# Shaping a nanobody interface against coenzyme PQQ synthesis protein D

The target is coenzyme PQQ synthesis protein D from Ignavibacteria: MFKKNKNLSEVNYLELTPIRNYNHIEEEKNKVSVLVPRFTNKFLVKYLVPRLKSPDIKVKLDKFGSAAWLKADGNKNVQLICDELLSEFGEEINPVVERVTKFYTQLYQYQFISFKELKERK

The starting binder is a 124-residue nanobody: QVQLVESGGGLVQAGGSLTLSCVASGRTFSTYAMGWFRQAPGKEREFVAAISASGGSTNYADSVKGRFTISRDDAKNTVYLQMNSLKPEETAVYYCAATELLIISSQEELYEYWGQGTQVTVSS

The site combines a target strand (I57 to K60), the adjoining loop (L61 and D62), and a helical surface that includes F64, G65, R99, F103, Q106 and Y110. The nanobody's CDR3 loop pairs backbones with target K60 and D62 and lays side chains against the helices, while CDR2 sits beside target D62. Residues are numbered sequentially along each chain, not by an antibody scheme.

All structures here are computer models, and their effects on binding are predicted rather than measured. Each round applies one or two swaps to the baseline, the best binder so far.

## The polar rim and the flanks of CDR3

Versus the starting baseline, S57D is predicted to bind far better. In CDR2, serine simply rests against target D62. Aspartate keeps that contact, adds a salt bridge to target K31 and hydrogen-bonds to the backbone of target K63. These gains apparently outweigh placing a negative charge near D62. S57D is carried forward.

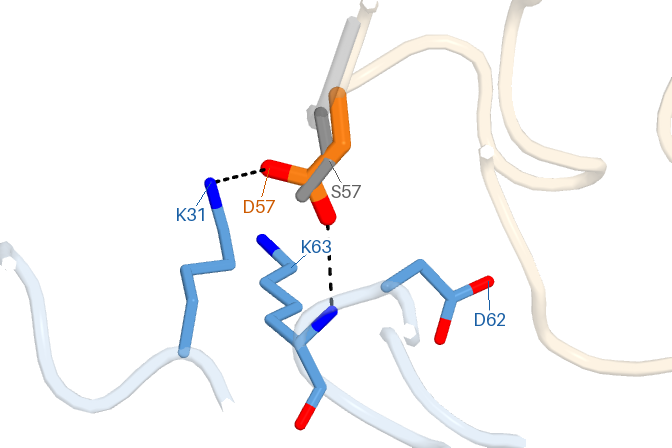
S57D is shown with target K31, D62 and K63, with the old side chain gray, the new one orange and target residues blue. Each close-up shows one of several predicted models, with close polar atoms joined by dashes; the text follows the consensus of the predictions, so the two can differ.

Consider A33S. Relative to the baseline, predicted affinity is essentially unchanged. This CDR1 alanine has no consistent target contact, and serine only grazes target D62, so the added hydroxyl seems to have little to do. The baseline stands.

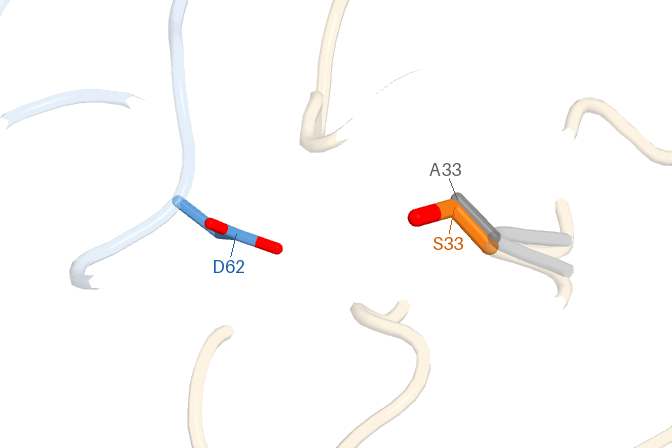
A33S is shown with target D62.

The predicted effect of L101I+L110H on binding is strongly negative. In CDR3, L101 lies against target F103, Q106 and Y110, and L110 against target F2, V59 and Y110. The variant cannot be placed reliably on the target, so its contacts are unknown. Either the altered branching or the more polar histidine could disturb hydrophobic packing. Both swaps are dropped.

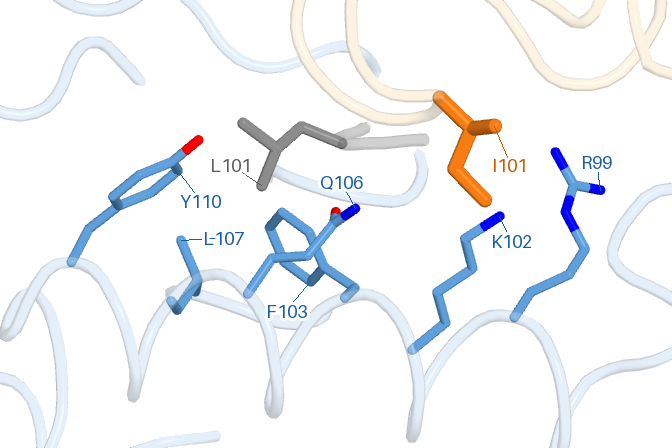
L101I is shown with target R99, K102, F103, Q106, L107 and Y110.

Versus the baseline, Q107E is expected to bind about equally well. Both CDR3 side chains lean on target I57, and the new charge finds no partner. Binder L101 loses its backbone hydrogen bond to target Q106 without evident net cost. Glutamine stays.

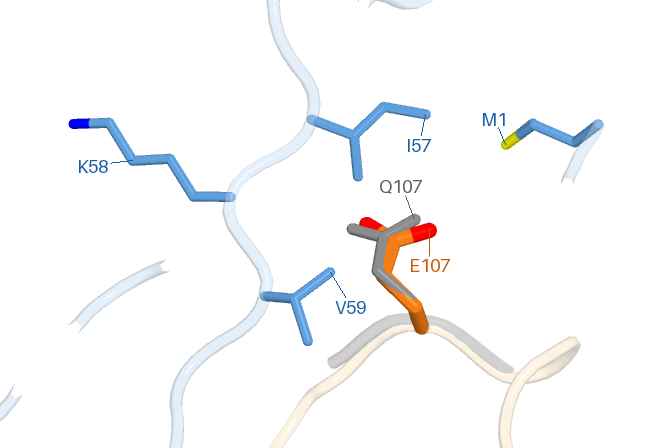
Q107E is shown with target M1, I57, K58 and V59.

Consider A53D+E100H. Computed affinity is neither clearly raised nor lowered. In CDR2, D53 gains a salt bridge to target R99 but sits near the negative target D62. In CDR3, H100 still touches target K102 but gives up glutamate's salt bridge to it. Gains and losses may cancel, and neither swap is kept.

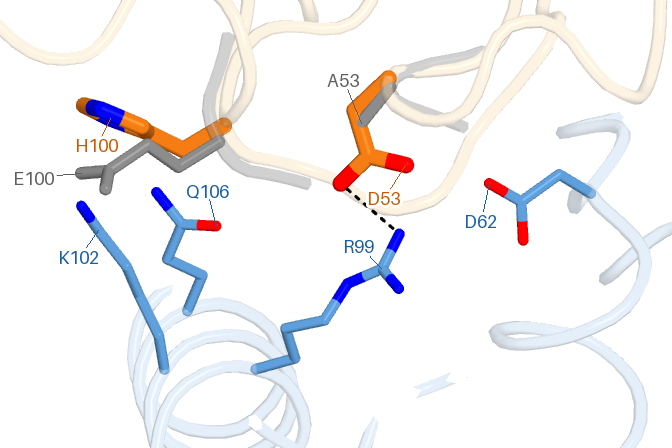
A53D+E100H is shown with target D62, R99, K102 and Q106.

## The centre of CDR3 against the helices

The modelled effect of N59R+L102Y on binding is strongly negative. Binder position 59 only brushes target K60 with either residue. Binder Y102 keeps leucine's backbone bond to target D62 and its packing on G65 and F103, but trades target F64 for contacts with D62 and R99. Its hydroxyl may suit this partly hydrophobic pocket poorly, although the round cannot exclude a cost from arginine. The baseline stands.

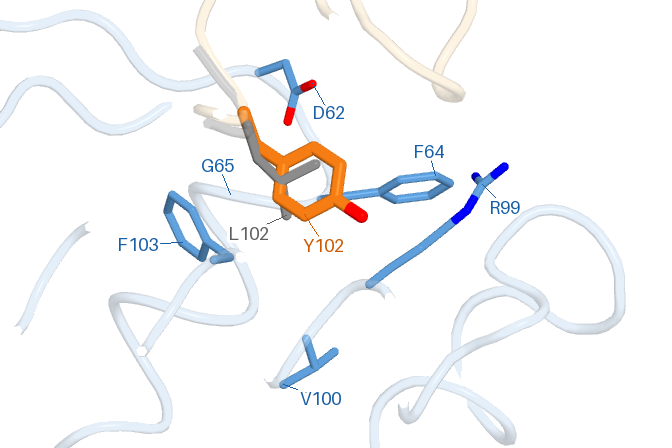
L102Y is shown with target D62, F64, G65, R99, V100 and F103.

Versus the baseline, L102S is predicted to bind worse. Serine retains the backbone bond and touches target F103, but no longer reaches target F64 or G65. A small polar side chain probably leaves the pocket underfilled, and the swap is dropped.

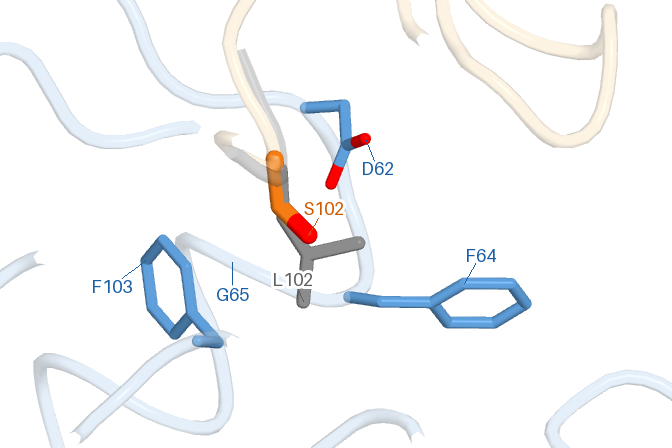
L102S is shown with target D62, F64, G65 and F103.

Consider A53S+L101M. Relative to the baseline, predicted affinity is raised. Binder S53 skims target D62, as alanine does, and now also R99. Binder M101 keeps leucine's target partners, F103, Q106 and Y110. Flexible methionine may fit more comfortably, or serine may suit the polar rim, but the contacts do not settle which swap helps. Both join the baseline.

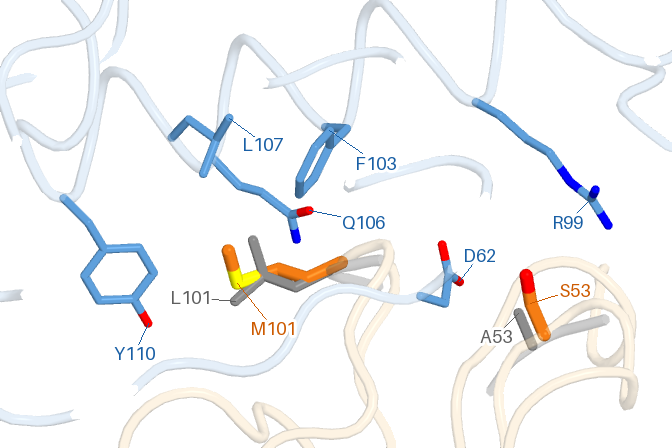
A53S+L101M is shown with target D62, R99, F103, Q106, L107 and Y110.

The computed effect of I103L on binding is neutral. The binder's isoleucine lightly touches target V59 through D62, whereas leucine settles against L61. Meanwhile, binder N59 loses a hydrogen bond to target K60, perhaps offsetting the firmer contact. Isoleucine stays.

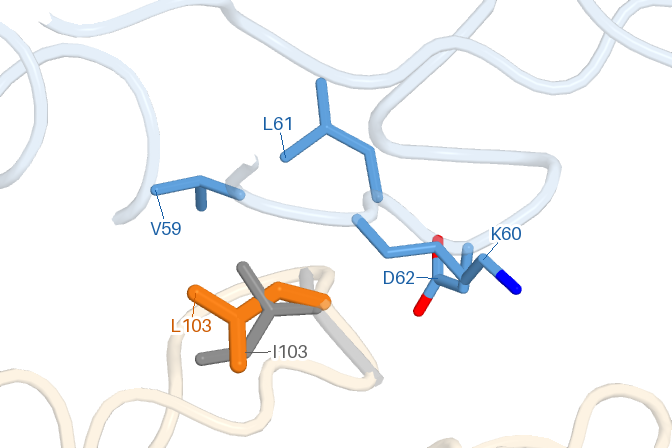
I103L is shown with target V59, K60, L61 and D62.

Versus the baseline, E100D+L102G is expected to bind far worse. Binder D100 keeps its charge but, being shorter, loses the salt bridge to target K102. Binder G102 preserves the backbone bond but has no side chain to set against target F64, G65 and F103. Binder M101 also loses target Y110. Either swap could contribute, and neither is kept.

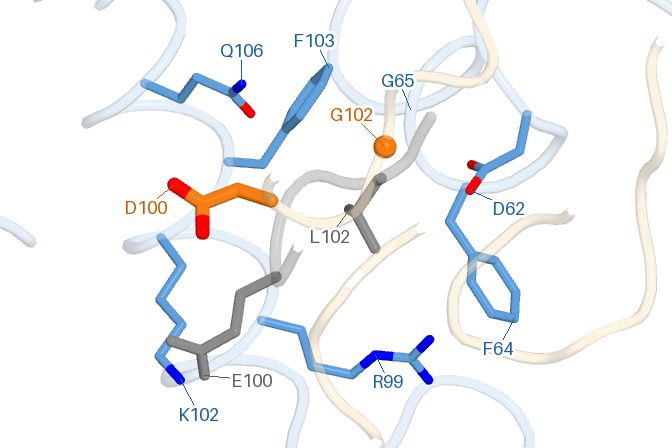
E100D+L102G is shown with target D62, F64, G65, R99, K102, F103 and Q106.

## The CDR2 edge and the hydrophobic patches

Consider D57K. Relative to the baseline, modelled affinity is lowered. Lysine lies against target K63 but forfeits both the hydrogen bond to its backbone and the salt bridge to target K31. This suggests that the two target lysines frame a spot suited to an acidic hydrogen-bond acceptor. Aspartate stays.

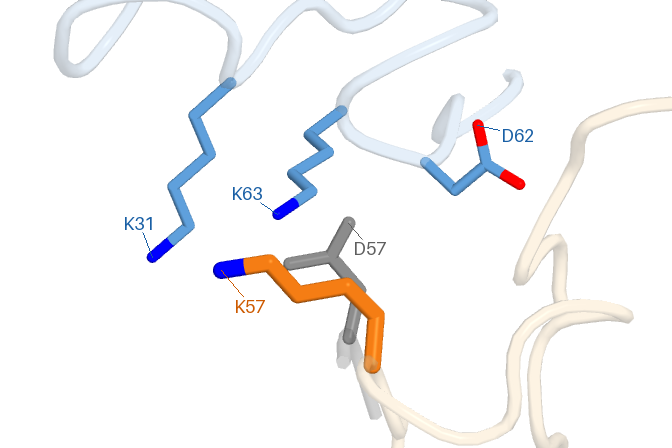
D57K is shown with target K31, D62 and K63.

The predicted effect of M101S on binding is negative. Serine hydrogen-bonds to target Q106 but abandons methionine's packing on target F103, Q106 and Y110. Contacts gained elsewhere, such as binder T31 with target R99, accompany losses, such as binder L110 with target V59. A polar bond seems a poor replacement for covering aromatic surface, and methionine stays.

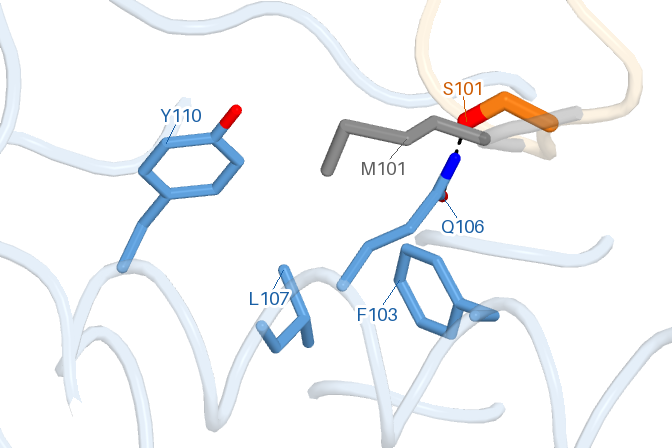
M101S is shown with target F103, Q106, L107 and Y110.

Versus the baseline, L102V+L110S is predicted to bind far worse. No dependable bound arrangement emerges. Valine may be too short for the pocket at target F64, and serine too small and polar for the patch at target F2, V59 and Y110, but their separate costs are unknown. Both are dropped.

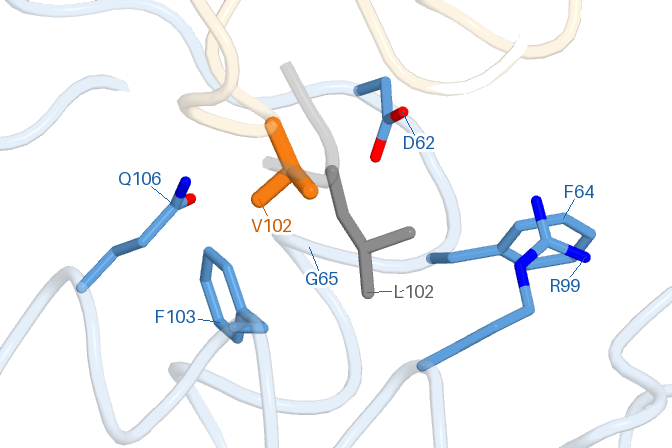
L102V is shown with target D62, F64, G65, R99, F103 and Q106.

Consider T58Y. Expected affinity stays about level with the baseline. Neither side chain at this CDR2 position makes lasting contact with the target, which probably explains why the ring adds nothing. Threonine stays.

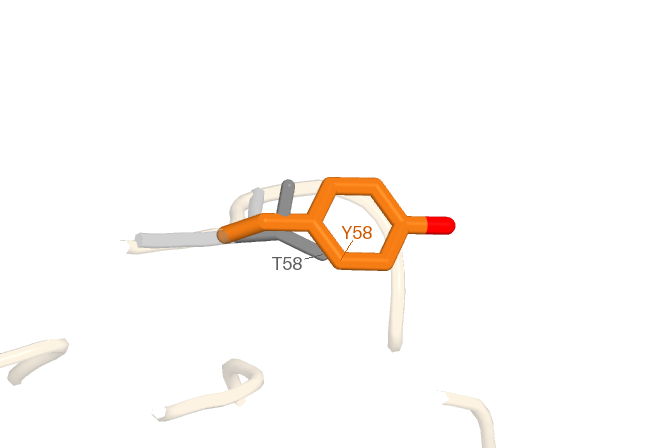
T58Y is shown with no target residue near enough to draw.

## The paired backbone and its neighbours

The computed effect of I104L on binding is negative. Both CDR3 residues pair backbones with target K60 and rest against it. Leucine adds contact with target D62, while binder N59 loses its hydrogen bond to K60. That bond also disappears in the neutral I103L round, so it is an incomplete explanation. Isoleucine's beta branching may better support an extended backbone. The baseline stands.

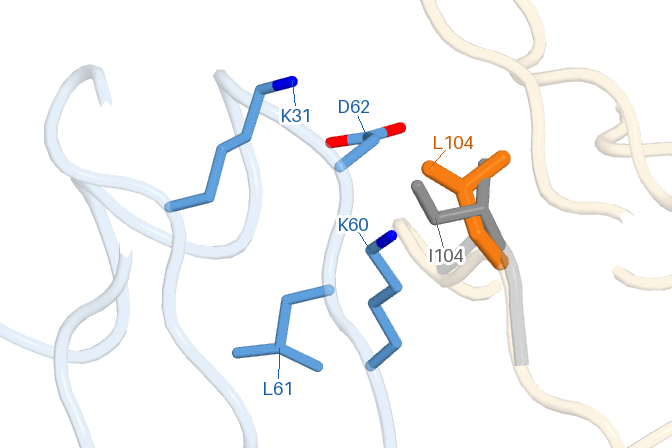
I104L is shown with target K31, K60, L61 and D62.

Versus the baseline, L102F is predicted to bind better. Phenylalanine preserves the backbone bond to target D62 and the packing on target F64, G65 and F103, and also reaches R99 and V100. Binder T31 gains contact with target R99 too. The ring appears to fill the pocket more fully than leucine, without the hydroxyl that tyrosine brings. L102F is carried forward.

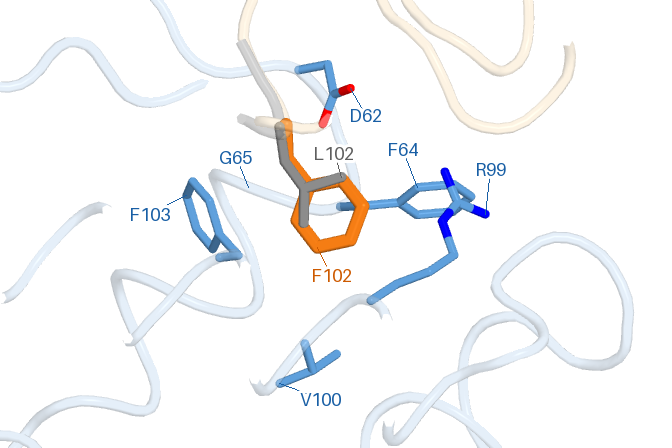
L102F is shown with target D62, F64, G65, R99, V100 and F103.

Consider D57K+I103Y. Relative to the baseline, predicted affinity is sharply lowered. Binder Y103 reaches target V59, L61, F103, Q106 and L107, and hydrogen-bonds to Q106. However, binder K57 has no stable contact, binder S52 leaves target D62, and binder E112 loses its own bond to Q106. D57K is already unfavorable alone, so tyrosine's role is uncertain, but its added contacts do not rescue the pair. Neither swap is kept.

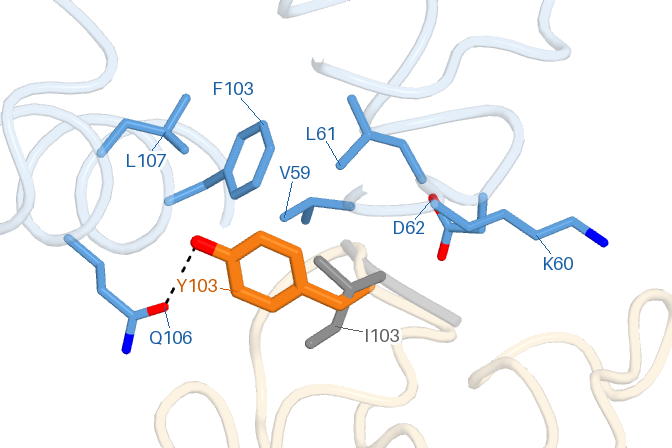
I103Y is shown with target V59, K60, L61, D62, F103, Q106 and L107.

## The interface as a whole

The best design carries A53S+S57D+L101M+L102F and is predicted to bind far better than the start, with a confidently modelled interface.

Its sequence is: QVQLVESGGGLVQAGGSLTLSCVASGRTFSTYAMGWFRQAPGKEREFVAAISSSGGDTNYADSVKGRFTISRDDAKNTVYLQMNSLKPEETAVYYCAATEMFIISSQEELYEYWGQGTQVTVSS

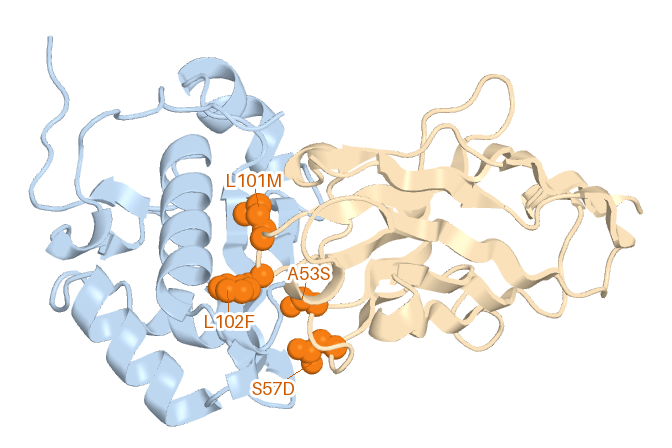
The final complex is shown with the target pale blue, the binder pale orange and the side chains that differ from the start as orange spheres.

The predictions favor a CDR3 that pairs its backbone with target K60 and D62 while covering the nearby hydrophobic surface. On the binder, that means phenylalanine at 102, a long nonpolar residue such as methionine at 101, and isoleucine rather than leucine at 104. In CDR2, they favor aspartate at 57, facing target K31 and the K63 backbone.

Binder L110 on the target F2 patch, E100 beside target K102, and S53, which hydrogen-bonds to target R99 in the final model, also appear worth keeping, although each is tested only in paired swaps. The single swaps at binder positions 33, 58, 103 and 107 make little predicted difference.

The predictions argue against lysine at 57 and small side chains at 101 or 102. With less certainty, since the evidence comes from pairs, they also disfavor tyrosine at 102 and polar residues at 110.